The target is the putative catalytic core domain-containing protein of the NTP pyrophosphohydrolase MazG type.

Target sequence: MKTQIGHQEAITKIANAHTEEEQLRQMEEEAVECALAIIKMRRHGNNSLTRKDLVTELADCLIMIEQLVWRFGYKDEVSIEMVNKINRELSRTNQSNFYITDVII

Starting binder sequence: SESREEALDRINPGLDDDDKEIAVELLEILAGSVPSESAIEILEAVIESFDEDDDDDKGLKKALEAAIDYLASQ

The structures and outcomes described here were computed rather than measured, and real binding may differ.

The first candidate carried the binder swaps L26D and L60M and scored far below the starting design, its parent. L26, in helix 2, had rested against target V32 and I39, and L60, in helix 4, against target L36. The model could not place the new binder reliably. Aspartate is costly to bury among hydrocarbon side chains and was the likelier cause, although methionine was not tested separately.

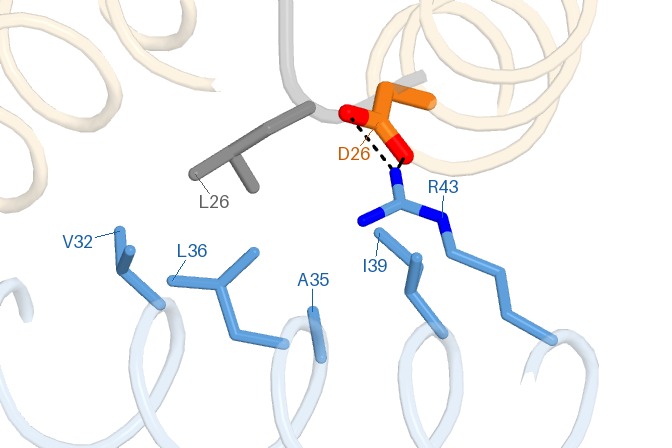
The L26D swap near target V32, A35, L36, I39 and R43, with the old side chain gray, the new one orange and target residues blue. Only one of the repeated predictions is pictured each time, with dashes for its possible hydrogen bonds; the discussion ignores those that don't recur across predictions.

Combining V34F with L64F was predicted to impair binding severely. Neither V34, in a loop, nor L64, in helix 4, had made a consistent contact with the target, so lost contacts did not explain why the pose became uncertain. An added ring may have crowded the binder's own packing.

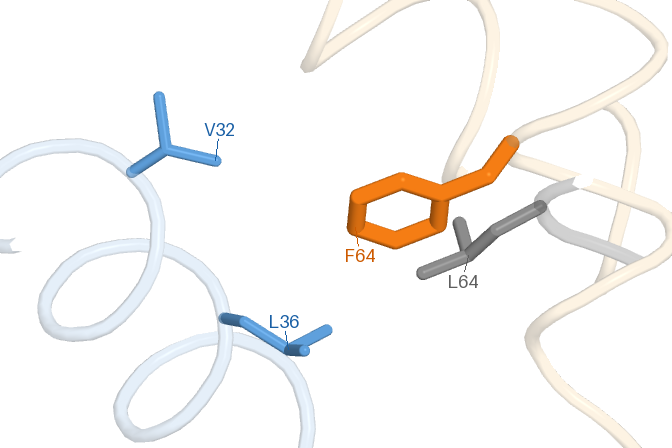
The L64F swap, with target V32 and L36.

A candidate with I29M and L30H, both in helix 2, ranked much lower than the parent. Binder I29 had only grazed target A35 and I39, and L30 had grazed target V32. No dependable pose emerged. A polar histidine may have suited this nonpolar surface poorly, but the longer methionine could also have contributed.

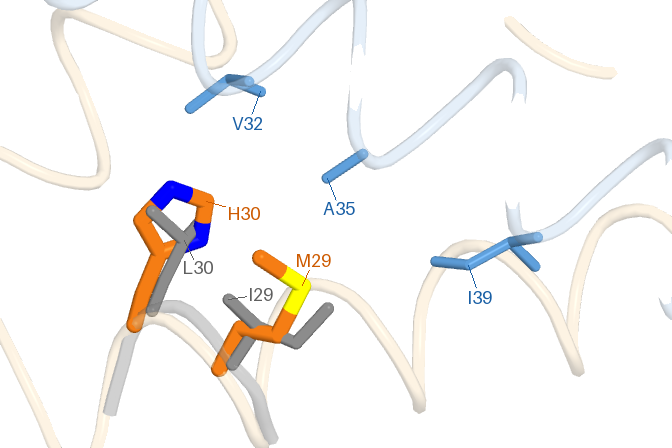
I29M and L30H beside target V32, A35 and I39, with the variant superimposed on the parent's pose.

The pair I22T and F50K came out behind in the prediction. I22, in helix 2, had lain against target I39 and R43, while the loop residue F50 had covered target L36. Both swaps replaced hydrophobic surface with a polar or charged group, which plausibly explained why the binder no longer had a well-defined position.

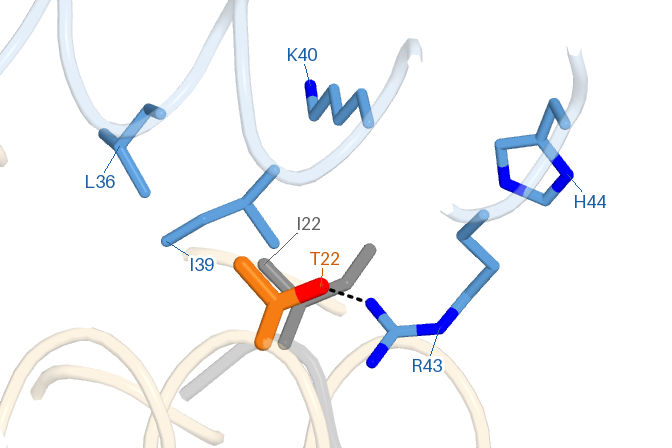
The I22T swap among target L36, I39, K40, R43 and H44.

V46F, made alone, was predicted to be highly damaging. The valine, in helix 3, had fitted against target V32 and E33, and with phenylalanine the docking became unreliable. Since both side chains are hydrophobic, the likely problem was size or shape: the ring probably needed more room than the site offered.

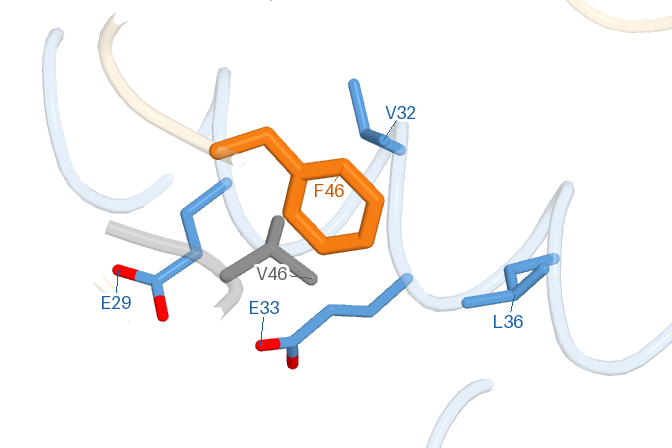
The V46F swap facing target E29, V32, E33 and L36.

Two charge reversals, E25K and E41R, gave a candidate that scored below the parent. In helix 2, binder E25 had formed salt bridges with target R42 and R43 and touched I39. In helix 3, binder E41 had paired with target R25. The swaps brought positive charges to sites facing arginines, and repulsion was a reasonable explanation for the uncertain pose.

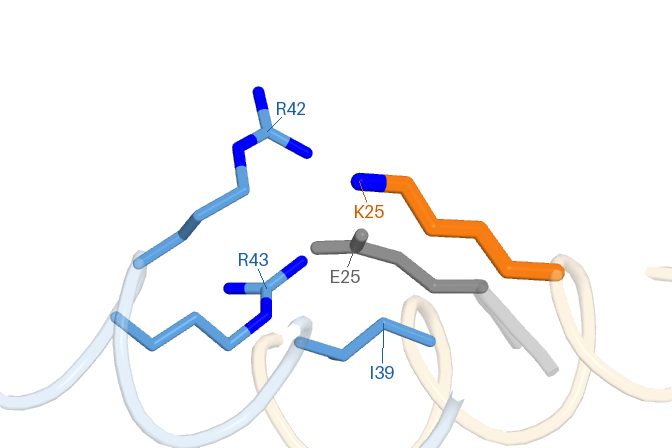
The E25K swap, with target I39, R42 and R43.

E21D together with A45S was predicted to be tolerated, ranking about level with the parent, which was retained. The shorter aspartate in helix 2 kept the glutamate's salt bridge and packing with target R43, and serine in helix 3 sat against target E29 as alanine had. The bridge from binder E41 to target R25 disappeared, with little apparent net cost.

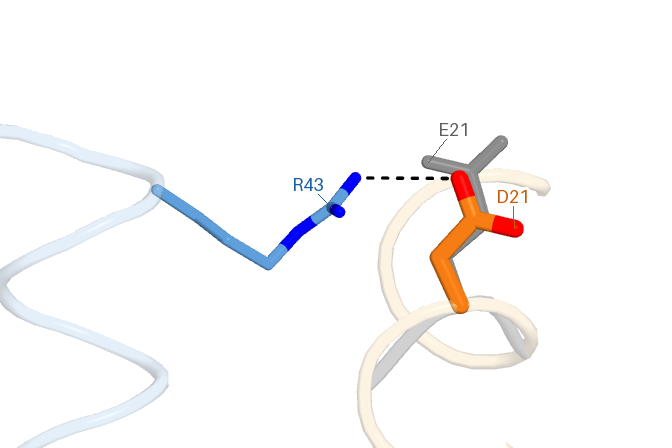
The E21D swap next to target R43.

The single swap L26K ranked far lower than the parent. Leucine's contacts with target V32 and I39 gave way to a complex that could not be modelled with confidence. Charges of both signs had now fared badly here, and this time no second swap shared the blame. The position appeared to need a nonpolar side chain.

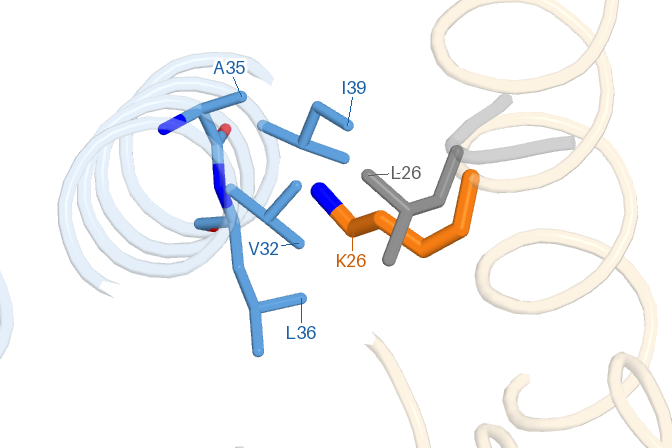
L26K near target V32, A35, L36 and I39, with the variant overlaid on the parent's pose.

When I22T was paired with L60F, the candidate came out far behind in the prediction and had no reliable pose. Threonine again offered less hydrophobic surface to target I39 and R43, while phenylalanine put a bulkier group where leucine had met target L36. Both candidates containing I22T had lost ground, which cast suspicion on it without separating it from its partners.

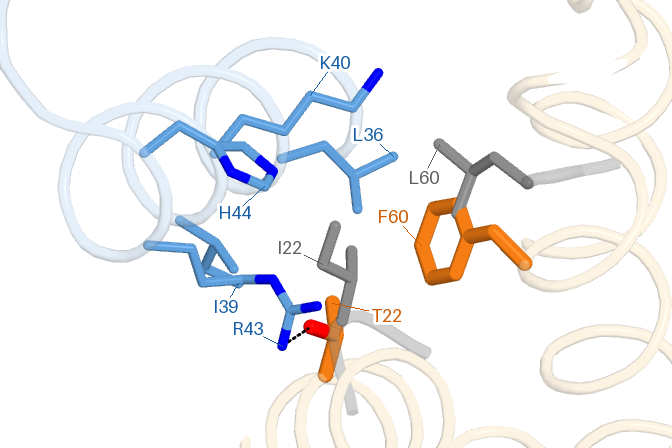
I22T and L60F, with target L36, I39, K40, R43 and H44.

D18N and I42V were together predicted to impair binding. D18, in helix 2, had made a salt bridge with target R43 and had both hydrogen-bonded to and leaned on H44. I42, in helix 3, had touched target E28 and V32. The swaps removed only a charge and a methylene group, yet the placement became doubtful. Either loss might have been responsible.

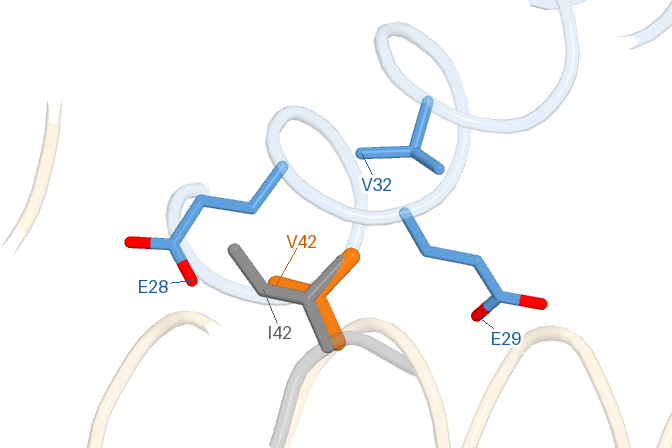
The I42V swap beside target E28, E29 and V32.

A candidate combining E21D with S38R scored above the parent. D21 preserved the interactions with target R43. In helix 3, S38 had made no lasting contact, whereas arginine reached target E28 and E29 to form salt bridges, lay along target R25 and hydrogen-bonded to its backbone. These gains apparently outweighed the nearby positive charge of R25 and the loss of contacts from binder I42 to target E28 and from binder S49 to target E33. Because E21D had already appeared in a neutral candidate, the arginine was the probable source of the gain. Both swaps passed into the new parent.

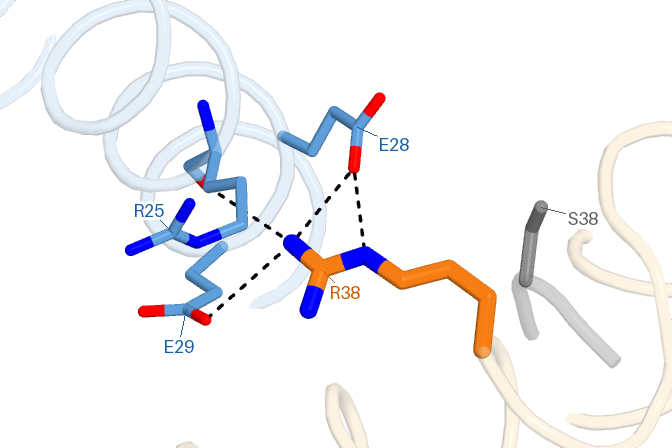
The S38R swap, with target R25, E28 and E29.

D18Y, accompanied by the reversion D21E, scored far below this parent. Glutamate at position 21 engaged target R43 just as aspartate had. Tyrosine at position 18, however, held no steady contact, so the aspartate's salt bridge to R43 and hydrogen bond to target H44 were gone. This pointed to a need for a small acidic residue at 18, consistent with the earlier result involving asparagine.

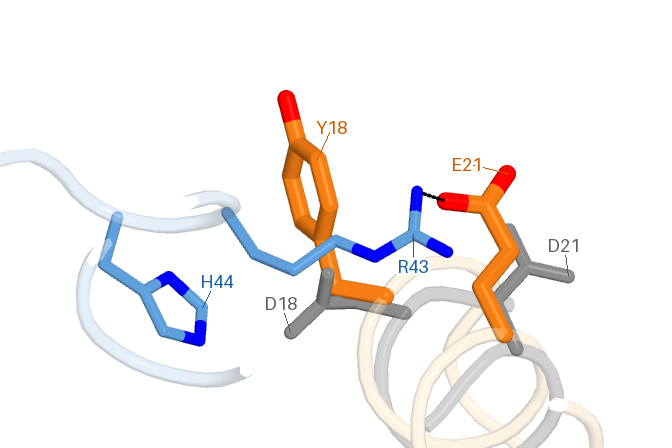
D18Y and D21E near target R43 and H44.

Introducing I22W and I42Y was predicted to be very damaging. The isoleucines had fitted against target I39 and R43 and against target V32, respectively, and with aromatic rings in their place the model found no convincing arrangement. Overcrowding at one or both sites was a plausible cause.

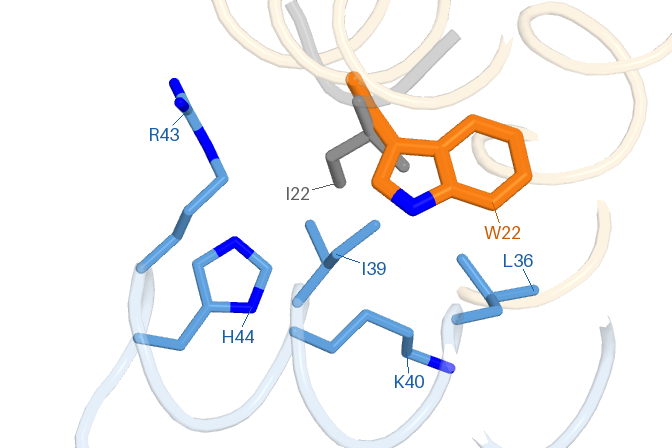
I22W among target L36, I39, K40, R43 and H44, with the variant superimposed on the parent's pose.

The combination of V34F and S49K was predicted to improve binding. In helix 3, S49 had scarcely reached target E33, but lysine lay against it and formed salt bridges with the acidic cluster of target E30, E33, E57 and D60. F34 gave the loop a new contact with target E28. Binder L26 and L30 also settled against target V32, while L26 lost touch with L36 and I39. Charge complementarity offered a natural explanation, though neither swap was isolated, and both were carried forward. The result also suggested that L64F had been the trouble in the earlier V34F candidate, albeit in a different parent.

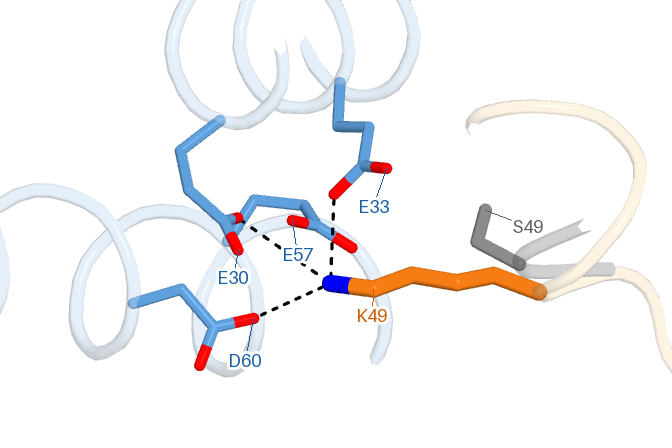
The S49K swap facing target E30, E33, E57 and D60.

L30V on its own ranked higher still and became the parent. Valine kept the leucine's contact with target V32, and binder L26 regained its contact with target L36. The smaller side chain may have allowed helix 2 to seat more comfortably while remaining nonpolar, unlike the histidine tried earlier.

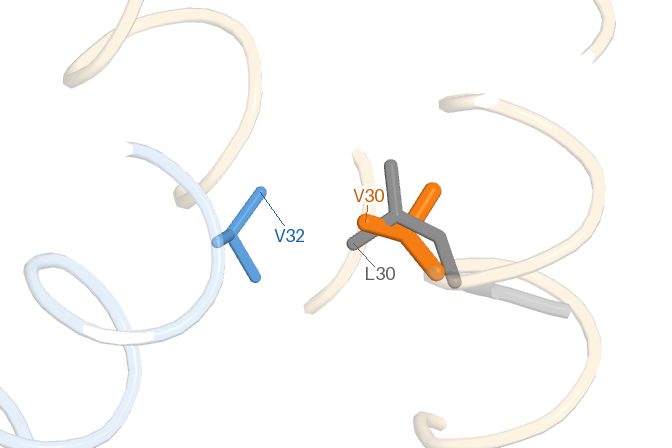
The L30V swap next to target V32.

With I42F and K49Y, the candidate fell far behind in the prediction, and its pose was unresolved. Tyrosine could not replace the charge that had linked K49 to target E30, E33 and D60. Phenylalanine, meanwhile, put another ring where I42 had met target V32. Lost attraction, crowding or both could have accounted for the drop.

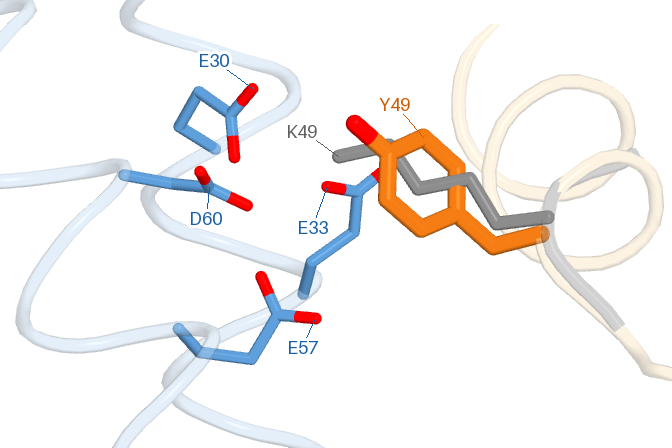
K49Y near target E30, E33, E57 and D60, with the variant overlaid on the parent's pose.

E5Q and D56F left the score essentially unchanged, and neither was kept. Position 5, in helix 1, made no stable target contact with either side chain. In helix 4, D56 had likewise made none, while phenylalanine rested on target K40 and H44. An additional contact therefore did not guarantee better predicted binding.

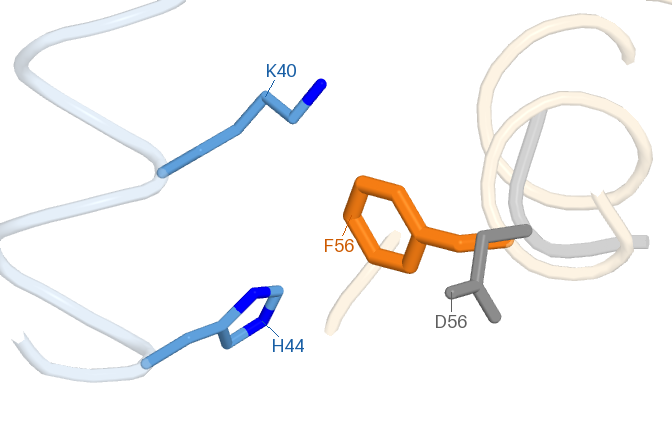
The D56F swap, with target K40 and H44.

A candidate bearing I29V and I42K ranked far below the parent. Binder V29 lost the isoleucine's light touch on target A35 and I39, and K42 did not maintain the contact with target V32. Binder R38 also lost its packing and backbone hydrogen bond with target R25 and its salt bridge to target E29. Lysine at a hydrophobic site may have displaced helix 3, although a contribution from I29V could not be excluded.

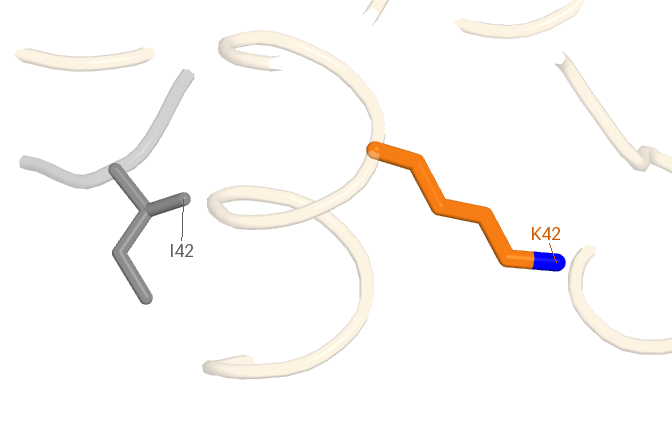
The I42K swap, with the parent binder superimposed on the new pose and no target residue close enough to be drawn.

The best design overall was the one produced by L30V, which differed from the start by E21D, L30V, V34F, S38R and S49K. It scored far above the starting design, and its interface was predicted with confidence.

Final binder sequence: SESREEALDRINPGLDDDDKDIAVELLEIVAGSFPSERAIEILEAVIEKFDEDDDDDKGLKKALEAAIDYLASQ

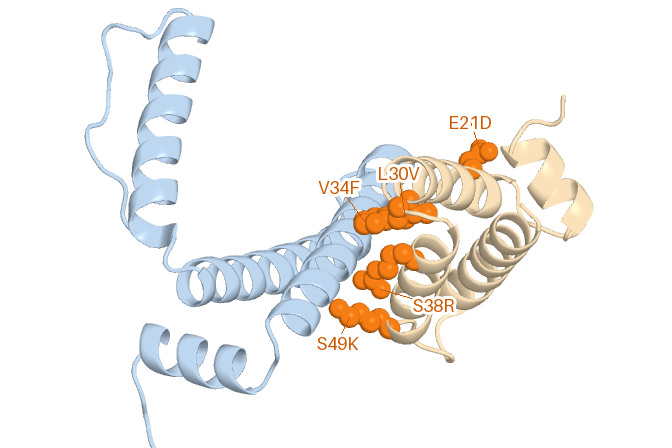
The whole final complex, with the target pale blue, the binder pale orange and side chains that differ from the start shown as orange spheres.

For this target, the predictions favored a closely fitted hydrophobic center surrounded by complementary charges. Binder I22, L26, V30, I42, F50 and L60 covered target V32, L36 and I39, with F34 against target E28 and the small A45 against target E29. Acidic side chains suited binder positions 18, 21 and 25, facing target R42, R43 and H44, and position 41, facing target R25. Either aspartate or glutamate served at 21. Long basic side chains were favored at 38, for target E28 and E29, and at 49, for target E30, E33 and D60.

The predictions argued against a charge at binder position 26 and a ring at 46, each shown by a single swap. Paired swaps gave less certain warnings against polar or aromatic replacements for I22, replacing I42, enlarging L60 or L64, putting lysine at 50, and removing or reversing the charges that matched the target.